Researcher: The target is a four helix bundle protein from an unclassified Mesorhizobium, or possibly one domain of it.

Target sequence: MNQQFKIQTLFRRLGRLGGMAWCIELHRRSLLSASWFSRRRDRLGTSALHNIAILTGLKISRFLERTAWRHLAQRQARTMLEAEQKSLYVIAAIFARPKTMQDGDVSEIVASVAKFKGRLGELLGKVGR

Starting minibinder: MEEEEVEEDVEGLDRIVSKVVGSDEQSAARLAELYNALFGDAPPPDKSPKDILKDLLSFLRKVAKRLEKYDAKAYLRYLRDL

Here is the predicted structure of the unmutated complex.
């Protein structure tokens, strides 16, 4: 319980200090870490100590990835640039891994960029309405 | 930085969109929900999920061009490789 709250607080503080780009980078790096451990899990040998280390690293990386994704989804965009960055990354992440999206994420992401919705629509091309 | 390189990136993403629509209807529906919520009031009733996802691809391409400072193409390549 306390460990989860401490980790969530750390991600929130890092996101505030670095803005949207830092939230994206934290998620991207944790996802790469989880992928690295997942590939090593597929090739486990006979050493029990090594296998435990890989499986533990995988569990930690997946937890960090889901936590970073949650905070990215909740982070309010403060500028049009941040709204563009968030929209680009989130849509690309779902295209790359459709299971990244969880229940409720759409509502949080939309609320987080709501101030820029009209301007985001203009980037879609238009158009003419 | 030739037009052919940009079109290859878009073609790759278009292929991914077709796979998402064909292989995971829940994910395609969630992407369509996100599109409608980001860009409009209500979903157009005549627009298919495939067409909505193609509009998302067009949006990604336009935003990637605007965000060259942040290397948006690297984000797209990185995510496709995962």
């Amino acid at each position: 319980m306390n460990q989860q709250f401490k980790i969530q607080t750390l991600f929130r503080r890092l996101g505030r200090l670095g803005g949207m780009a830092w939230c994206i980078e934290l998620h991207r790096r944790s996802l790469l870490s989880a992928s690295w451990f997942s590939r090593r899990r597929d090739r486990l040998g006979t050493s029990a100590l090594h296998n435990i280390a890989i499986l533990t690293g995988l569990k930690i990386s997946r937890f960090l990835e889901r936590t970073a994704w949650r905070h990215l989804a909740q982070r309010q965009a403060r500028t049009m640039l941040e709204a563009e960055q968030k929209s680009l990354y989130v849509i690309a992440a779902i295209f790359a891994r459709p299971k990244t999206m969880q229940d409720g994420d759409v509502s949080e992401i939309v609320a987080s960029v709501a101030k820029f919705k009209g301007r985001l629509g203009e980037l879609l091309g238009k158009v003419g309405r | 930085m030739e037009e052919e390189e940009v079109e290859e990136d878009v073609e790759g993403l278009d292929r991914i969109v077709s796979k998402v629509v064909g292989s995971d209807e829940q994910s395609a529906a969630r992407l369509a929900e996100l599109y409608n919520a980001l860009f409009g009031d209500a979903p157009p009733p005549d627009k298919s999920p495939k067409d909505i996802l193609k509009d998302l691809l067009s949006f990604l391409r336009k935003v990637a061009k605007r965000l060259e400072k942040y290397d948006a193409k690297a984000y797209l390549r990185y995510l496709r490789d995962l």

Modeller: All structures and binding outcomes here are computational estimates, and none has been measured.

Researcher: The first variant carries the binder mutations L34I, L56Y and L82K. L34 rests on target V106 and I109, L56 on target I91 and F95, and L82 on target L31 and L32. Is binding better, or not?

Modeller: Not. It's predicted to be worse, with no reliable placement of the binder. Bulk or charge may upset these hydrophobic contacts, but the mutations can't be separated. The start remains the working design.

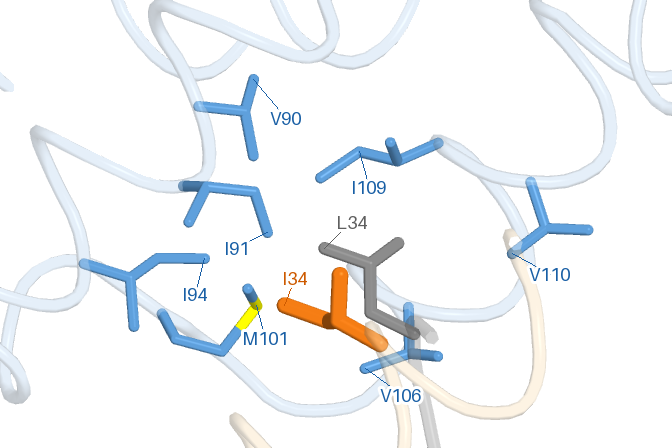
Binder L34I near target V106 and I109, with the old side chain gray, the new one orange and target residues blue. Dashes in these pictures mark polar contacts in a single prediction; a bond that most other predictions lack is treated as absent in the text.

Researcher: Next come S27A, L38F and L76I. S27 touches target P98 and hydrogen-bonds to its backbone, L38 grazes target V110 and V113, among others, and L76 skims target L88 and A92. Is affinity lost or gained?

Modeller: The prediction is a gain. A27 still touches P98 without the hydrogen bond, F38 settles against target I109, V110 and V113, and I76 meets target A92, F95 and A96. Fuller nonpolar packing plausibly explains it, and all three enter the working design.

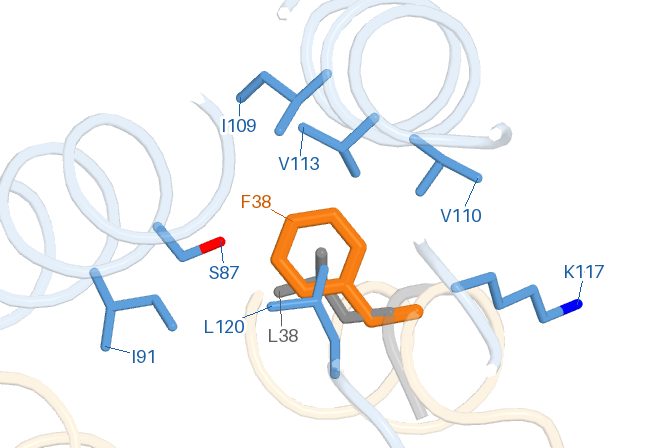
Binder L38F among target I109, V110 and V113.

Researcher: S58, in the binder's third helix, has no lasting target contact. What consequence does S58K have?

Modeller: Modelled binding becomes stronger, so K58 stays. It makes no stable contact either, though the binder's distant L82 gains a backbone hydrogen bond to target R39. The contacts offer no clear explanation.

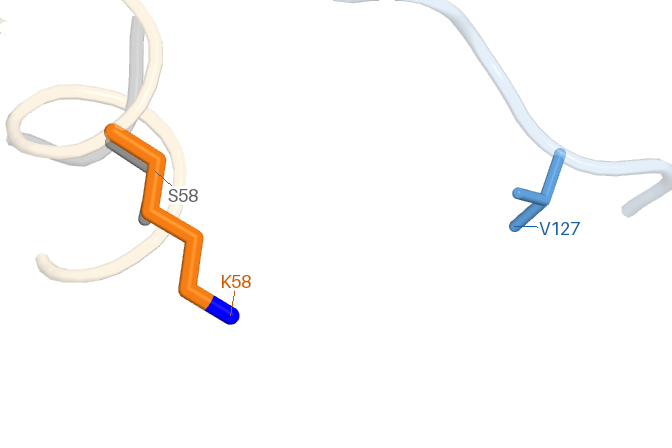
Binder S58K and target V127.

Researcher: L53 lies against target F95, and F59 nestles among target S87, I91, L120, L123 and L124. Would L53Y with F59Y leave binding unaffected?

Modeller: No, predicted binding drops sharply, and no convincing complex forms. A hydroxyl at 59 may be costly in such nonpolar surroundings, or tyrosine may be too large at 53. Neither is kept.

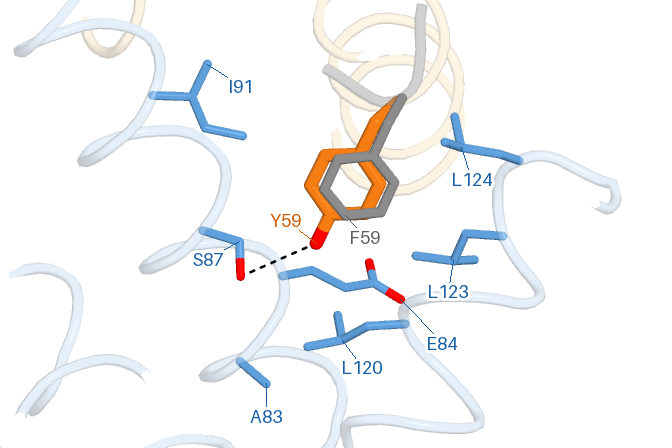
Binder F59Y among target S87, I91, L120, L123 and L124.

Researcher: R30 forms a salt bridge with target D103 and a hydrogen bond to the backbone of target M101. R66 pairs with target E84, and L67 touches target E84, Q85 and L88. Do R30K, R66Q and L67A bring stronger binding?

Modeller: No, computed binding weakens greatly and the pose is uncertain, so they are dropped. Glutamine can't form the salt bridge and alanine offers less surface, either of which could matter.

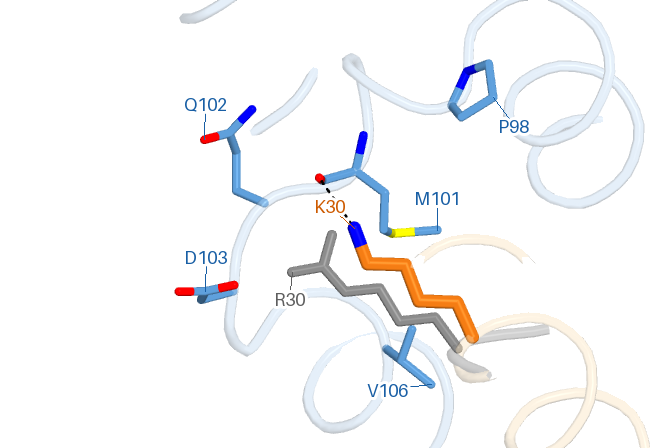
Binder R30K near target M101 and D103.

Researcher: Is binding impaired by R66Y, K69M and L82Q? R66 has that salt bridge, K69 leans on target L88, and L82 touches target L31 and L32 while its backbone hydrogen-bonds to target S35, R39 and R97.

Modeller: Yes, severely in the prediction, which finds no dependable pose. Losing the charge at 66 is again a suspect, as is making 82 polar. The working design stands.

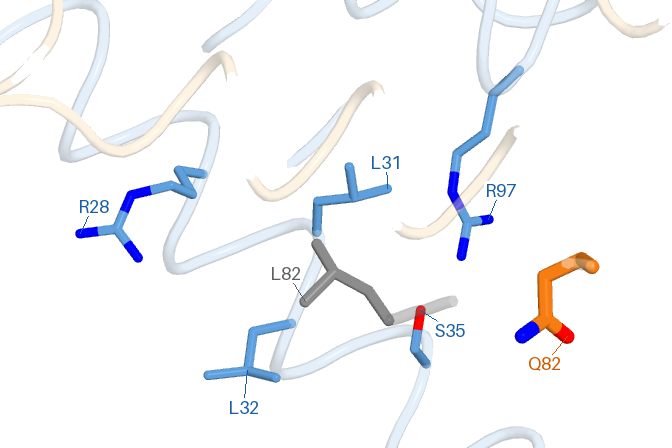
Binder L82Q overlaid on the earlier design's pose, near target L31, L32, S35 and R97.

Researcher: I16, in the binder's first helix, touches target F95, and R80, in its fourth, touches target A96. Is binding better after I16N and R80A?

Modeller: It's predicted to be far worse, and both are discarded. Neither new residue holds a contact, and binder V20 also leaves F95, although binder V17 reaches it. Polar asparagine probably disturbs the hydrophobic cluster around that ring.

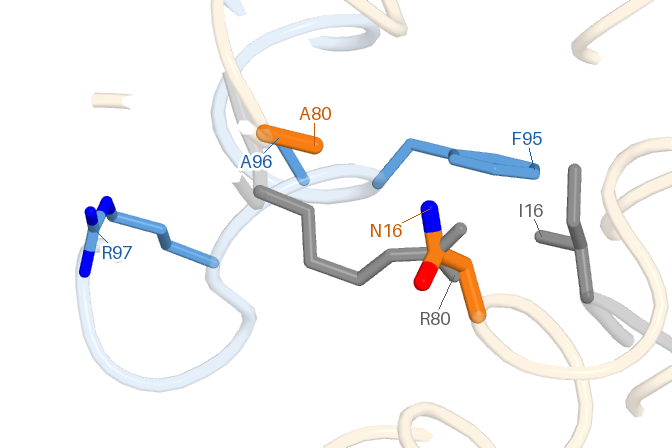
Binder R80A and I16N with target F95, A96 and R97.

Researcher: E33 sits against target V106, and L56 against target I91 and F95. Does the variant with E33R and L56I lose or gain affinity?

Modeller: It loses a great deal of predicted affinity, with no trustworthy pose, so neither stays. Position 56 may need leucine's particular shape, but the charge reversal at 33 could equally be responsible.

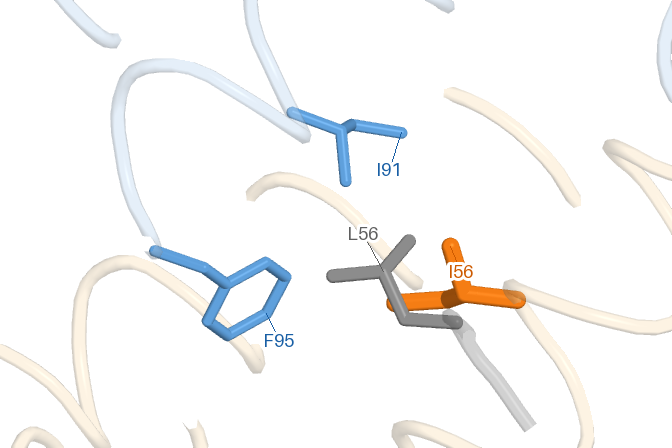
Binder L56I beside target I91 and F95.

Researcher: What follows from E33F, F59Y and Y75S? E33 touches target V106, F59 occupies its mostly nonpolar pocket, and Y75 covers target L88, Y89 and A92.

Modeller: Modelled binding becomes much weaker, the placement is unresolved, and nothing is kept. Serine gives up a broad aromatic surface. F59Y has now featured in two heavy losses, though never alone.

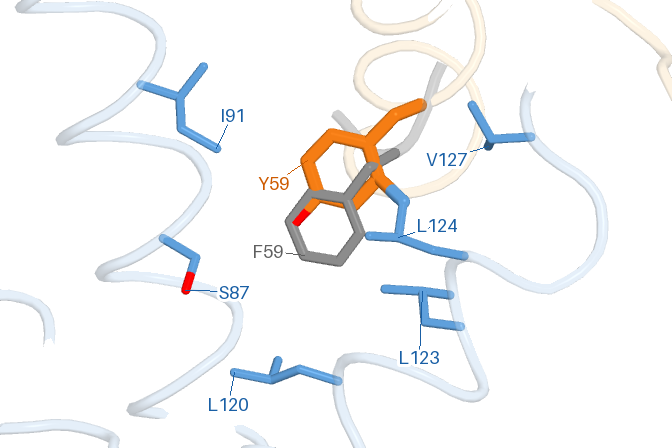
Binder F59Y near target I91, L120, L123 and L124.

Researcher: L60 contacts target L88, I91 and A92. Would L60V leave binding unaffected?

Modeller: Yes, essentially unaffected in the prediction. Valine no longer reaches A92 but keeps L88 and I91, which apparently suffices, while other contacts shuffle. The working design retains leucine.

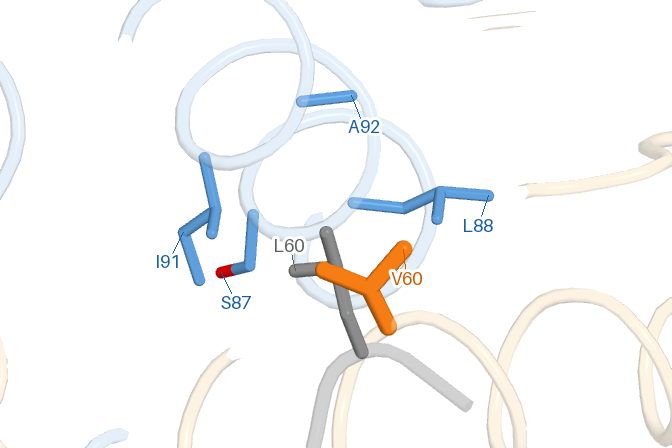
Binder L60V beside target L88, I91 and A92.

Researcher: E33 rests on target V106, while Y78 lies against target R28 and hydrogen-bonds to it. Do E33D and Y78F strengthen binding?

Modeller: No, predicted binding weakens drastically, without a credible pose, and both are set aside. Phenylalanine lacks the hydrogen-bonding hydroxyl, while aspartate is shorter than glutamate and less suited to helices. Either might contribute.

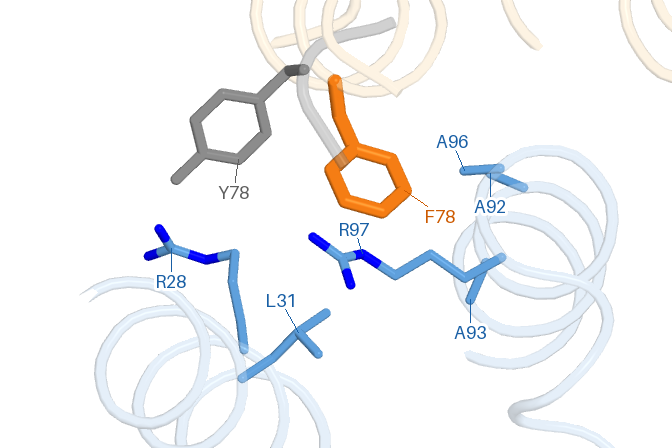
Binder Y78F overlaid on the earlier design's pose, near target R28.

Researcher: Is binding impaired by R30Y alone? The arginine engages target M101 and D103.

Modeller: No, it's predicted to be preserved. The ring lies against target I94, M101 and V106, and this packing seems to offset the lost salt bridge and hydrogen bond. The working design keeps R30.

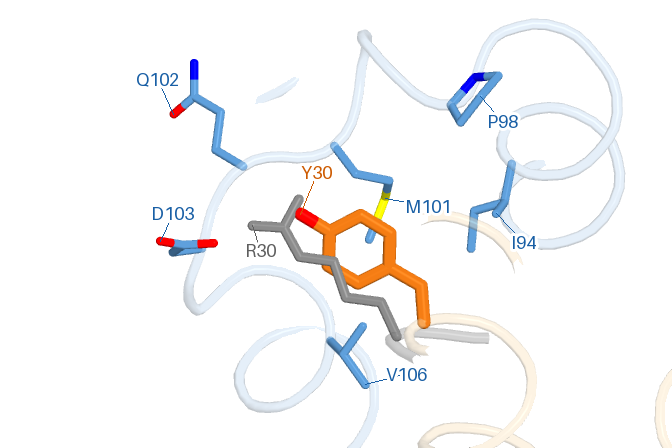
Binder R30Y among target I94, M101, D103 and V106.

Researcher: F38 now touches target V113, and L67 target E84, Q85 and L88. Is binding better with F38S and L67Y?

Modeller: It's computed to be much worse, with no well-defined complex, so both go. Serine likely leaves a gap in the hydrophobic interface, and tyrosine may crowd position 67.

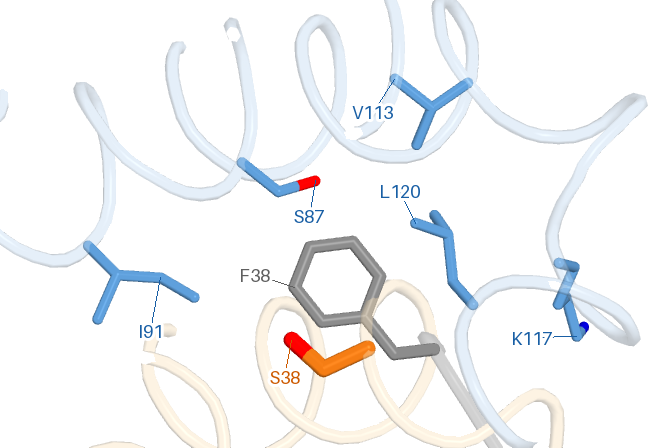
Binder F38S near target I91, V113 and L120.

Researcher: Do L34N, Y75R and L82I lose or gain affinity? L34 meets target V106 and I109, Y75 target L88, Y89 and A92, and L82 target L31 and L32.

Modeller: The predicted loss is large, the pose is doubtful, and none is adopted. Putting a polar and a charged side chain against nonpolar patches is a plausible cause, though the shape change at 82 may count too.

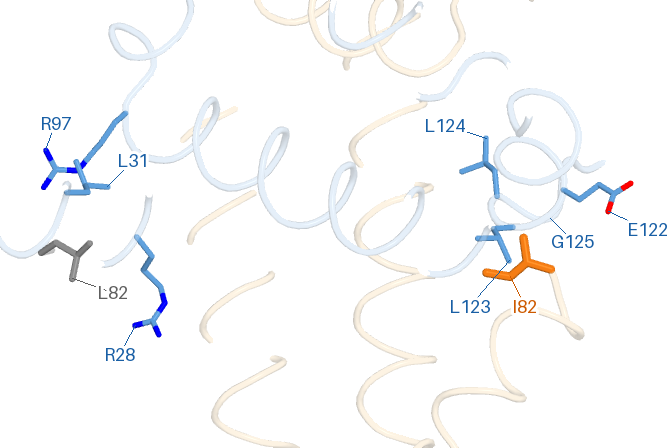
Binder L82I overlaid on the earlier design's pose, near target R28, L31 and R97.

Researcher: F39 lies on target G121 and L124, while A42, in a binder loop, has no regular contact. What do F39M and A42K do?

Modeller: Predicted binding becomes stronger, and both join the working design. M39 rests on target L124 and G125, binder F38 also reaches L124, and K42 stays free. Flexible methionine may fit this helix surface better, although the lysine could contribute.

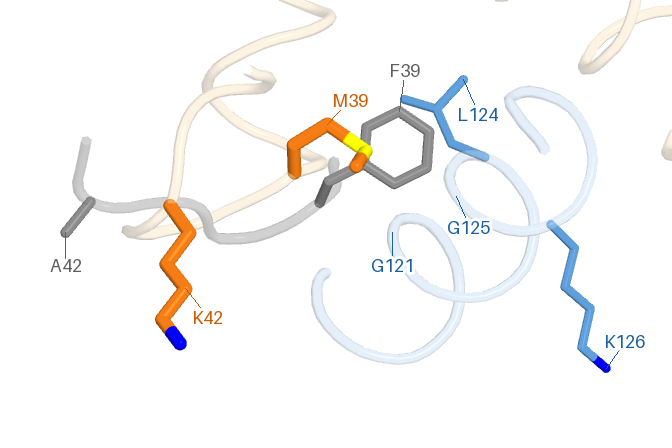
Binder F39M and A42K with target G121, L124, G125 and K126.

Researcher: Would R30Y, K73L and R80E together leave binding unaffected? R30 touches target M101 and V106 and pairs with target D103. K73 has no steady partner, and R80 touches target A96, with a backbone hydrogen bond to target R97.

Modeller: No, binding is expected to rise, so all three are carried forward. Y30 again covers target I94, M101 and V106, L73 finds no partner, and E80 keeps A96 but loses the hydrogen bond. R30Y was neutral earlier, so the gain may come from the other mutations or the changed background. Glutamate might suit the nearby R97, though no salt bridge appears.

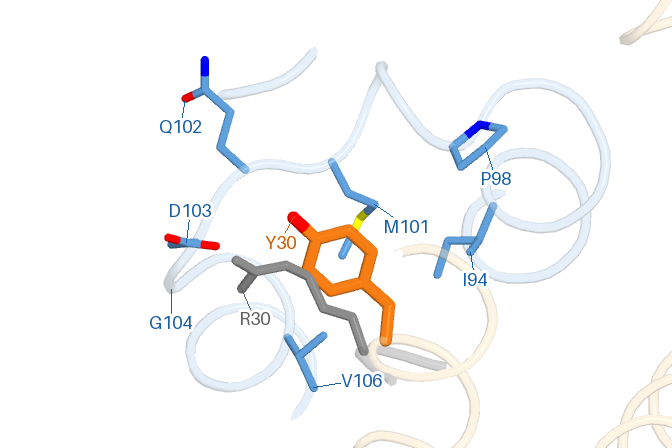
Binder R30Y with target I94, M101, D103 and V106.

Researcher: Q26 has no persistent contact, and L67 touches target E84 and Q85. Do Q26R and L67I bring stronger binding?

Modeller: No, modelled binding weakens, so neither is kept. Yet R26 forms a salt bridge with target D103, and I67 adds target L81 to its neighbours. The contacts don't account for the decline.

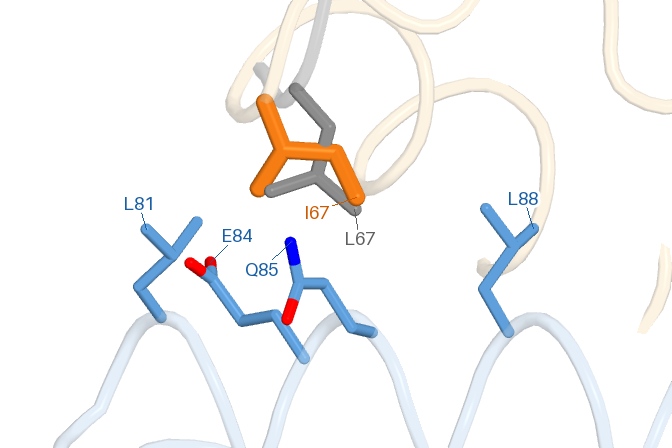
Binder L67I beside target L81, E84, Q85 and L88.

Researcher: Which design is best overall?

Modeller: The one carrying S27A, R30Y, L38F, F39M, A42K, S58K, K73L, L76I and R80E. It has a confident modelled interface and is predicted to bind far better than the start.

Final sequence: MEEEEVEEDVEGLDRIVSKVVGSDEQAAAYLAELYNAFMGDKPPPDKSPKDILKDLLKFLRKVAKRLEKYDALAYIRYLEDL

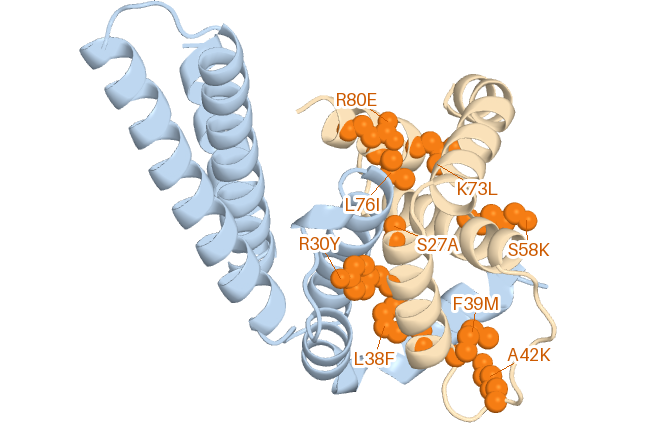
The final complex, with the target pale blue, the binder pale orange and side chains that differ from the start as orange spheres.

Researcher: What does this target want from a binder?

Modeller: The predictions favor broad, well-fitted hydrophobic packing. Binder I16, V20, L31, L53, L56, L57 and I76 surround target F95. Binder F38, M39 and F59 gather on target L124, while binder L34 covers target V106, and binder Y75 and L79 cover target Y89 and A92.

The favored polar contacts are binder R66 with target E84 and binder Y78 with target R28. Binder position 30 accepts arginine or tyrosine, and 60 leucine or valine. Lysine is favored over serine at 58, and eventually touches target V127.

The predictions argue against polar or charged replacements at binder positions 16, 34, 38, 75 and 82, tyrosine at 59, and changes to E33, L56, R66 or L67. Those warnings all come from combined mutations, so individual blame remains uncertain.